Changing a minibinder against a four helix bundle protein

The target is a four helix bundle protein from the Microgenomates group.

Target sequence: MDSFNFEKLTVWQKSLDFIELIYEISKKFPFEERFGLQSQLRRAAVSIALNIAEGSGRSTQKDFKRFIHDSIGSLRETITCLHIAKKLHYLKENQFNQAYQDGIEISKMLFGLVKKLNN

Starting binder: SRRARRRRRRRFDIIRAARLEFRYVERFNRYFHARDFDRAERVIRELYRAMRRLRFSDPDLKRMILDAIRDDLPALRRYARRARRRARRRGRR

A model of the two together, with the target as the first chain:
Amino acid sequence: MDSFNFEKLTVWQKSLDFIELIYEISKKFPFEERFGLQSQLRRAAVSIALNIAEGSGRSTQKDFKRFIHDSIGSLRETITCLHIAKKLHYLKENQFNQAYQDGIEISKMLFGLVKKLNN
Amino acid sequence: SRRARRRRRRRFDIIRAARLEFRYVERFNRYFHARDFDRAERVIRELYRAMRRLRFSDPDLKRMILDAIRDDLPALRRYARRARRRARRRGRR
């Protein structure tokens, strides 16, 4: 076996693409945000993937589901940071729209996974 | 595939580097918002040294990340100079 089971999850793969996008669009934030909003946005995005991976290693579906809910919380934090960045004019509208739509896609996948784990 | 494995290793490098950086954020911000730019700079230098010790699978990515942290030093110094000029102008009013 050449990979961990979570690496085969589509939502995890999409979360990595999302992290790359978040790093790219936040690159030009002003320096006062380097360890402020920029860091918070990137941390929240990274946490989405980390929670999926952590949950997939748990022995029960109840534990796995708990981590997926934590991932959903991290996604909500990411979306909030994106709205703040837009309001402060750190993002172009097309950058915000792309990240927002990718966030919606990941949200749908995470809720779908929760539903699957309820069975 | 070889390409998929390299892309996966690079992404894990990014995550590990981000987790290390997040450990320095609170202390940097405490000094930065107190306008203690000398101590804020020391935090950036500590981060640089810690990041240099971190093992990366992709050495080009490591170099890019270290360069970005090193560039934070002159960026902070420019910010500090602008902040000092603003304080002098407000003091003249």

Every structure and reported effect on binding comes from computation, not experiment.

Step 1 makes R11Q/R19Q/D58S, and predicted affinity increases greatly. On binder helix 1, Q11 replaces arginine's salt bridges to target D17 and E20 with hydrogen bonds, while packing against target L16 and E20. Q19 only grazes target L50, and loop residue 58 has no lasting contact. Binder R7 gains a salt bridge to target E20 and binder R8 settles against target W12, so glutamine may leave these neighbors better placed. This design becomes the reference.

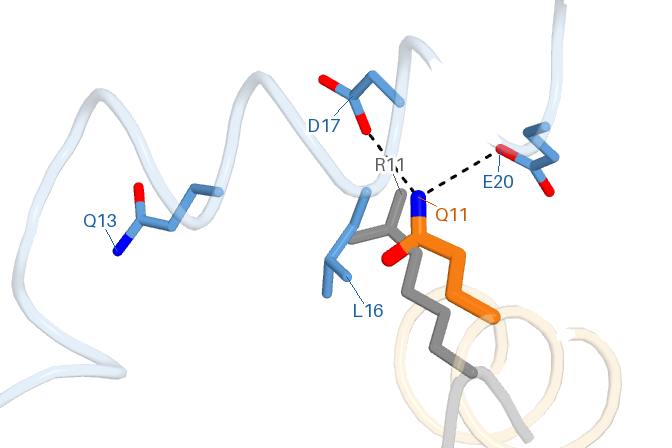
R11Q beside target Q13, L16, D17 and E20, with the old side chain gray, the new one orange and target residues blue. Dashes in these pictures mark polar contacts in a single prediction; the description keeps to bonds found in a majority of the models.

With I14H/F28Y/D72M in step 2, the modelled interface deteriorates sharply. On helix 3, M72 still lies against target R34 but cannot form aspartate's salt bridge. H14 meets target L50 instead of Y23, and Y28 keeps target F35 but loses F31. The binder shifts, undoing the new contacts of its R7 and R8. The reference stands.

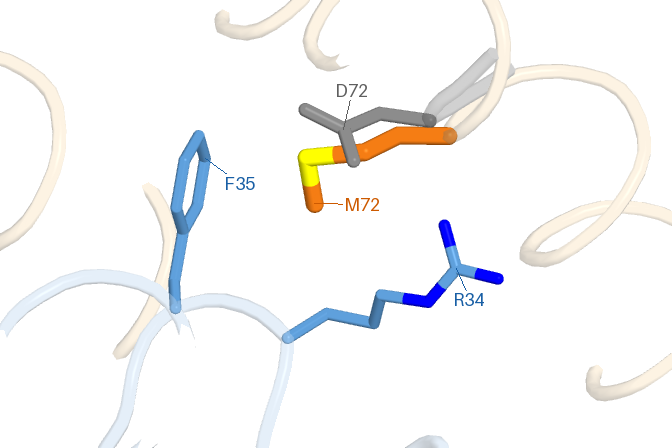
D72M near target R34 and F35, with the old binder laid onto the new pose.

Step 3, I15L/E21W/N29S/Y79M, is predicted to be strongly deleterious and is dropped. Binder L15 moves from target I19 to L50, W21 gives up the salt bridge to target R34, and M79 no longer reaches target E32. Binder N29 packed on target F35 and hydrogen-bonded to its backbone; the shorter serine does neither. Any of these losses could matter.

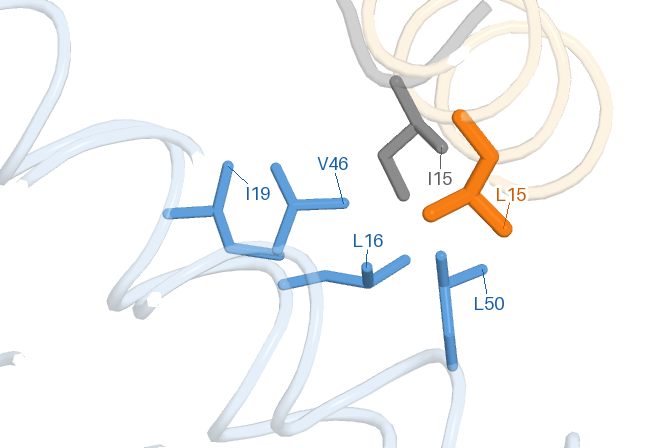
I15L among target L16, I19, V46 and L50.

Step 4 tries F28Q/F32Y/A75L/Y79F, which is far inferior by the score. All these binder positions lay near target F31, so removing a ring at 28 while enlarging 75 may spoil the fit around it. No reliable binding pose emerges to test that idea, and the reference is unchanged.

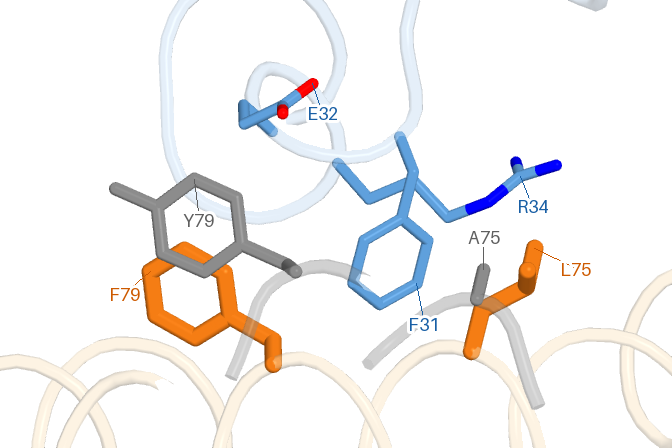
Y79F and A75L with target F31, E32 and R34.

Predicted affinity decreases with A18Y/E21W in step 5. Binder Y18 packs against target Y23 and R42, hydrogen-bonding to the latter. W21 lies on target R34 and F35 and hydrogen-bonds to target S39. However, the salt bridge from 21 disappears, and binder I44 leaves target F35. The large rings add contacts but may hold the surfaces apart, and neither is kept.

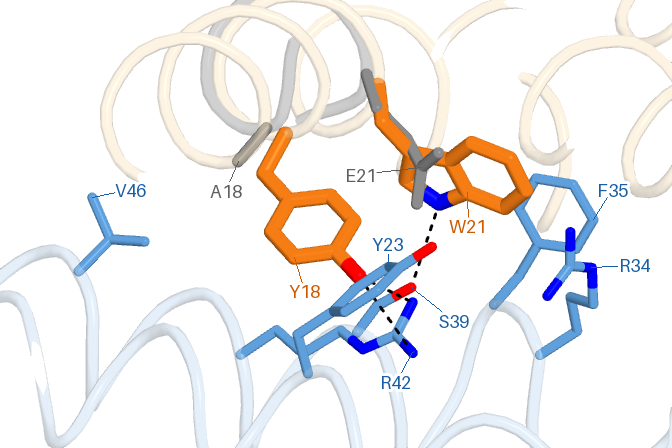
E21W and A18Y with target Y23, R34, F35, S39, R42 and V46.

Step 6, Q11R/V25A/R78E, is computed to be highly unfavorable and is discarded. Arginine at 11 restores the salt bridges to target D17 and E20, but binder R8 comes off target W12, reversing a gain from step 1. The smaller A25 keeps target F35 but loses S39. Position 78 has no stable contact with either charge.

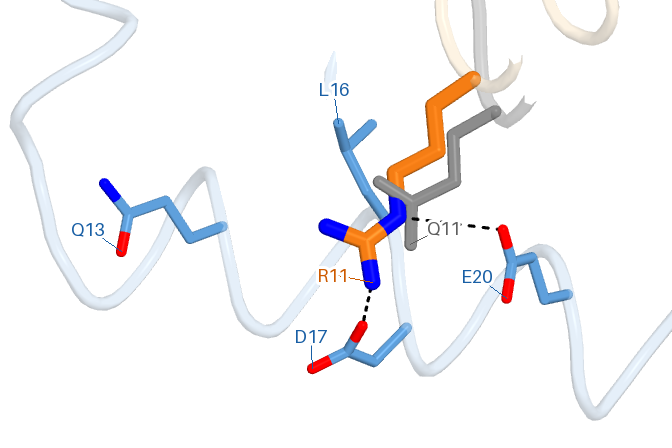
Q11R beside target Q13, L16, D17 and E20.

In step 7, F12L/I15V/A68E/R92L, the modelled interface improves. Binder L12 packs on target W12 as phenylalanine did, while V15 exchanges packing on target I19 for light touches on target L16, I19, V46 and L50. Positions 68 and 92 make no persistent contact. Smaller hydrophobic side chains may seat helix 1 more comfortably, though the contacts do not settle the cause. All four changes enter the reference.

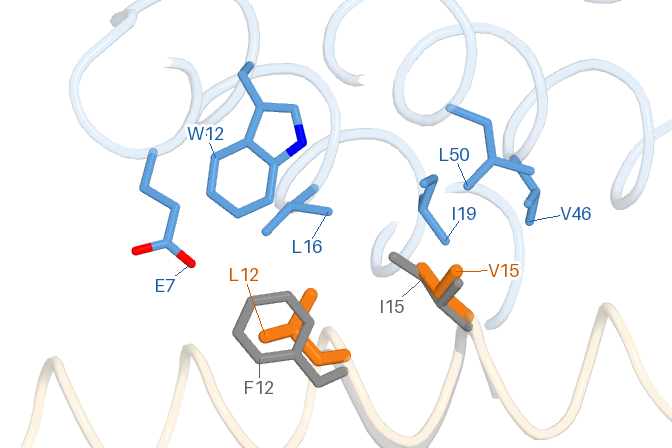
I15V and F12L with target E7, W12, L16, I19, V46 and L50.

R8K/F22L, step 8, brings a large decrease in predicted affinity. Binder K8 retains target W12 and pairs with target E7, but loses L16. Binder F22 spanned target R42, R43 and V46, whereas leucine reaches only R43. A broad ring probably covers the nonpolar stems of these arginines better. The reference keeps R8 and F22.

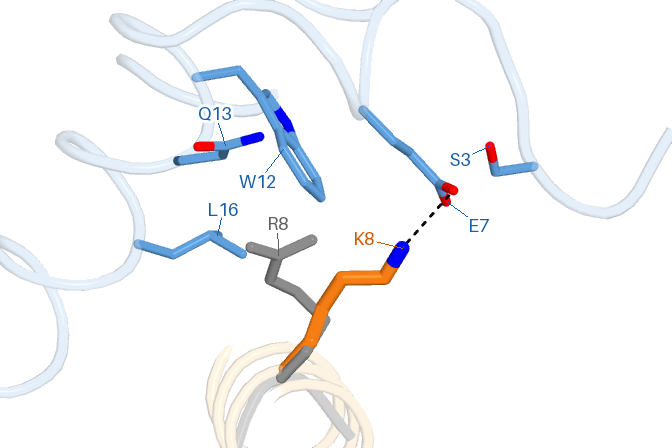
R8K near target S3, E7, W12, Q13 and L16.

Step 9 introduces R7E/M64F/L76V and is predicted to be markedly deleterious. Binder R7 formed salt bridges with target D17 and E20; glutamate instead puts a negative charge near E20, a likely source of repulsion. V76 still touches target F31, but binder Y79 loses that contact. F64 stays clear of the target. Nothing carries forward.

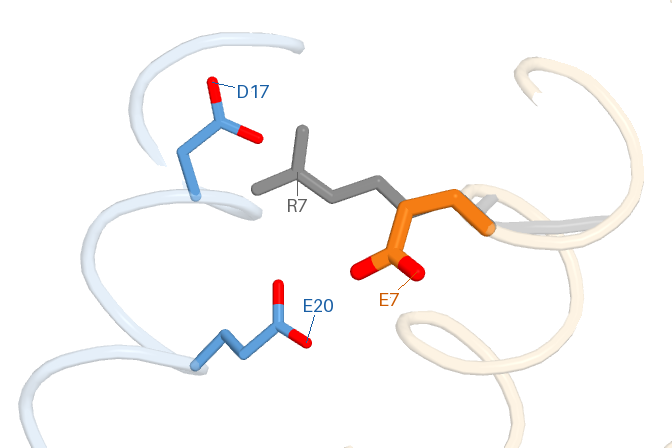
R7E opposite target D17 and E20.

Step 10, Q19I/E68D/Y79R, is predicted to be neutral. Binder I19 packs on target L50 as glutamine does in the reference, and D68 merely brushes target K27. R79 trades tyrosine's packing on target F31 and E32 for a salt bridge to E32, which binder R82 also engages. Charge pairing may compensate for the ring. The reference remains.

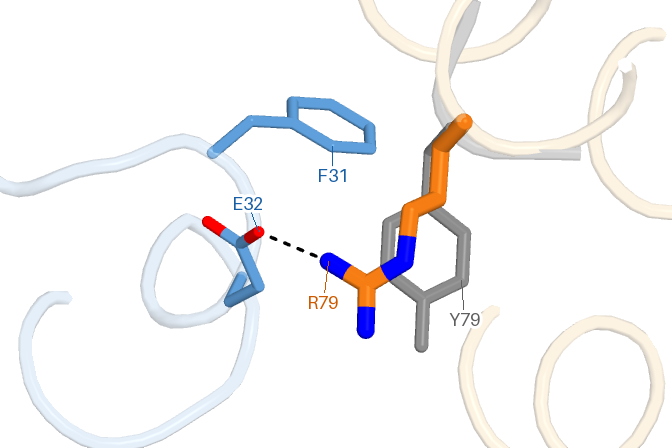
Y79R beside target F31 and E32.

The modelled interface deteriorates greatly in step 11, with R8A/F32M/E68R. Binder A8 is too short to preserve packing on target W12 and L16. R68 hydrogen-bonds to target Q38 but brings positive charge close to target R34 and R42. M32, like phenylalanine, only skims target F31. Lost packing and repulsion are both plausible costs, and the set is rejected.

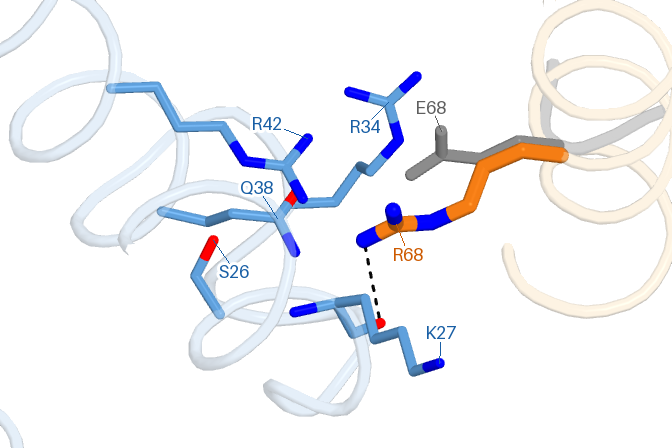
E68R among target S26, K27, R34, Q38 and R42.

Step 12 makes A18S/E21Q/F32I/E68Q and leaves predicted affinity about the same, so the reference holds. Binder Q21 replaces the salt bridge to target R34 with a hydrogen bond and packs on target F35, suggesting that charge here is not essential. S18 stays small and lightly touches target Y23 and V46. I32 gives up a marginal contact, and Q68 makes only faint ones.

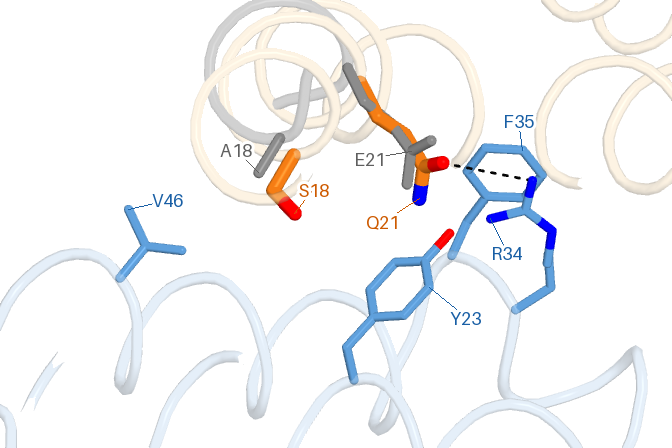
E21Q and A18S with target Y23, R34, F35 and V46.

V25I/F28T/L76F/Y79Q, in step 13, is computed to be very unfavorable. Binder I25 and T28 still pack on target F35, and F76 on target F31. The clearest loss is at 79, where glutamine hardly reaches target F31 and offers no salt bridge to target E32 in exchange. The other size changes may also disturb the fit. None is retained.

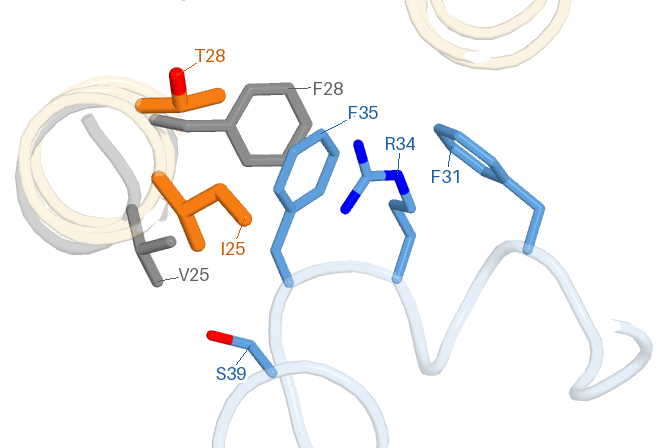
V25I and F28T near target F31, R34, F35 and S39.

Step 14, F22W/F28I/E68R/D72P, is inferior by the score and is set aside. Binder W22 reaches target L50 but leaves R42, while I28 keeps target F35. R68 forms hydrogen bonds with target K27 and R34. P72 loses the salt bridge to target R34 and, along with binder L76, its packing on target F31. Proline lacks a backbone NH and may also distort helix 3.

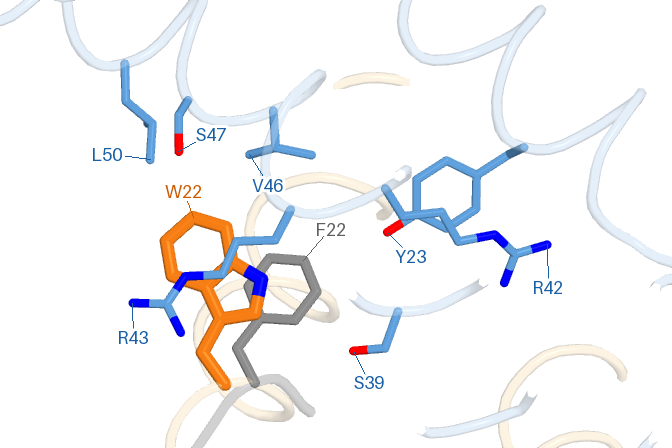
F22W among target Y23, S39, R42, R43, V46, S47 and L50.

Predicted affinity decreases steeply for V15A/E21A/E68K/L76P in step 15. The binder adopts a different pose: K68 lies by target S47, L50 and N51, P76 leaves target F31, A15 only grazes target W12, and A21 has no lasting partner. Shortened side chains and a proline within helix 3 probably undermine the earlier arrangement. The reference is retained.

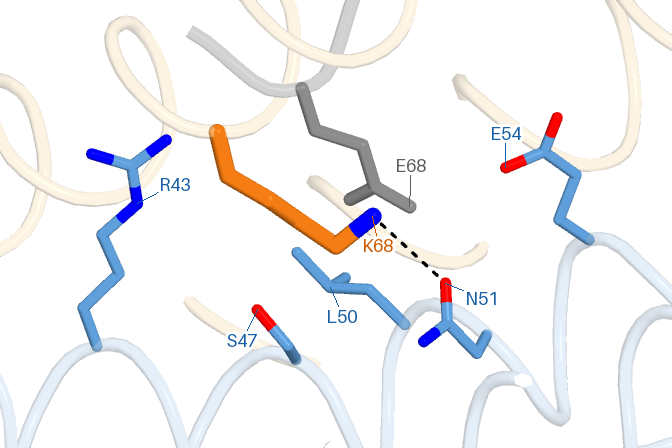
E68K near target R43, S47, L50, N51 and E54, with the old binder laid onto the new pose.

Step 16 makes A18G/R52A, which is predicted to be beneficial. Binder G18 scarcely touches target Y23, and position 52 on helix 2 has no stable contact. The gains appear elsewhere: binder L12 packs on target L16, V15 on target I19, and L47 on target F35. Glycine usually destabilizes helices, but removing the methyl group may let this one sit closer; R52A could also contribute. This becomes the reference.

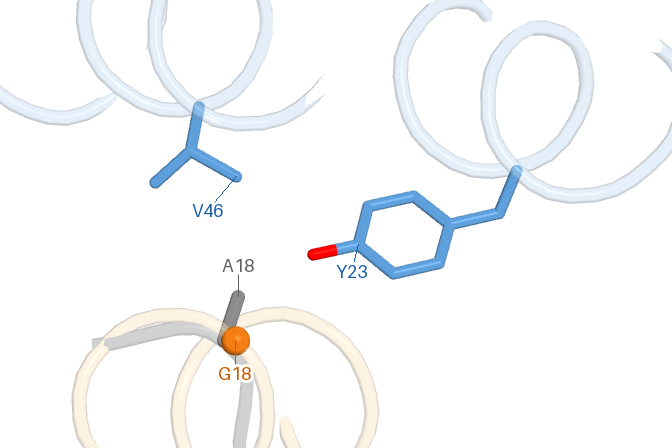
A18G beside target Y23 and V46.

Step 17, R7M/Q11L/E21D/L76E, is far inferior by the score and is not adopted. Binder M7 loses the salt bridges to target D17 and E20, and L11 keeps its packing but cannot hydrogen-bond to them. That acidic pair probably needs polar partners. D21 preserves the salt bridge to target R34, while E76 places a charge against the hydrophobic ring of target F31.

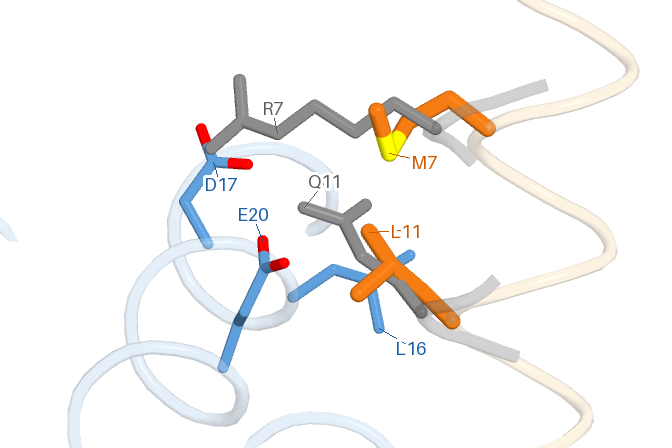
Q11L and R7M with target L16, D17 and E20.

Q11R/G18D/E68A in step 18 is predicted to be strongly deleterious. Binder R11 again pairs with target D17 and E20, but binder R7 loses E20, hinting that the arginines compete. D18 hydrogen-bonds to target Y23 yet sets a charge against target V46, and binder V15 comes off target I19. A68 loses only a faint contact. The reference stays.

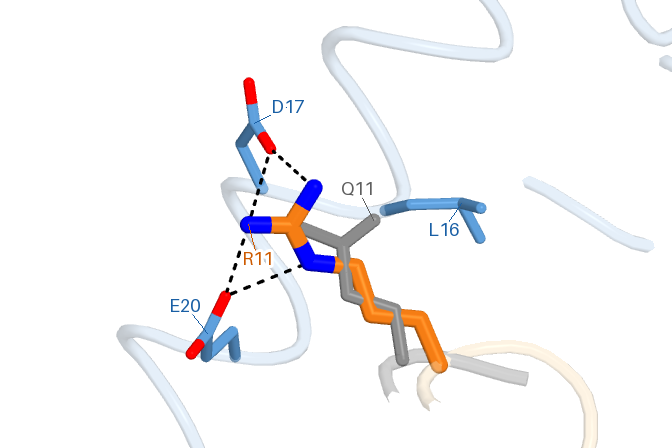
Q11R beside target L16, D17 and E20.

With V15E/E21Q/D72S in step 19, the modelled interface deteriorates severely. Binder E15 moves from target I19 to L50, bringing charge onto a hydrophobic patch. Both Q21 and S72 give up their salt bridges to target R34, leaving a hydrogen bond from S72. E21Q was tolerated in step 12, where D72 remained, so the combined loss or the charge at 15 is the likelier cost. The set is dropped.

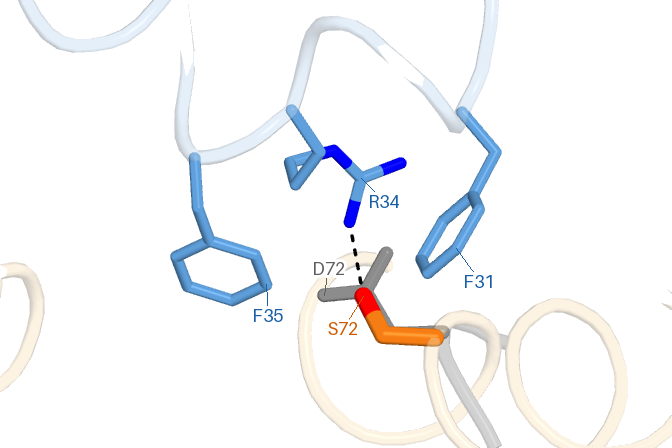
D72S with target F31, R34 and F35.

The best design is the one from step 16, carrying R11Q/F12L/I15V/A18G/R19Q/R52A/D58S/A68E/R92L. Its interface is confidently modelled and its predicted affinity is far above that of the starting binder.

Final binder: SRRARRRRRRQLDIVRAGQLEFRYVERFNRYFHARDFDRAERVIRELYRAMARLRFSSPDLKRMILDEIRDDLPALRRYARRARRRARRRGLR

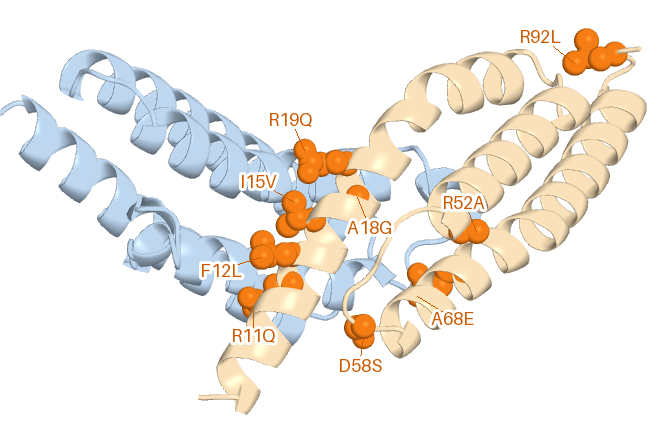
The final complex, with the target pale blue, the binder pale orange and side chains that differ from the start as orange spheres.

Because changes always came in groups, the preferences at individual positions are inferences. Along binder helix 1, the predictions favor R7 and a neutral, polar Q11 facing target D17 and E20, with R8 and L12 packed on target W12 and L16. They favor a compact hydrophobic residue at 15 against target I19, little or no side chain at 18, and phenylalanine at 22 across target R42, R43 and V46.

Around target F35, the favored binder offers nonpolar packing from V25, F28, I44 and L47, plus a backbone hydrogen bond from N29. Binder A75, L76 and Y79 cover target F31, although arginine at 79 appears acceptable when paired with target E32. Target R34 is best met by binder D72, supported by glutamate or glutamine at 21.

The predictions disfavor acid at binder positions 7, 15, 18 and 76, arginine at 11, bulk at 18, positive charge at 68, and proline within helix 3. Added contacts are a poor guide on their own: against this target, the better-scoring designs have smaller side chains along helix 1 while preserving the surrounding packing and polar partners.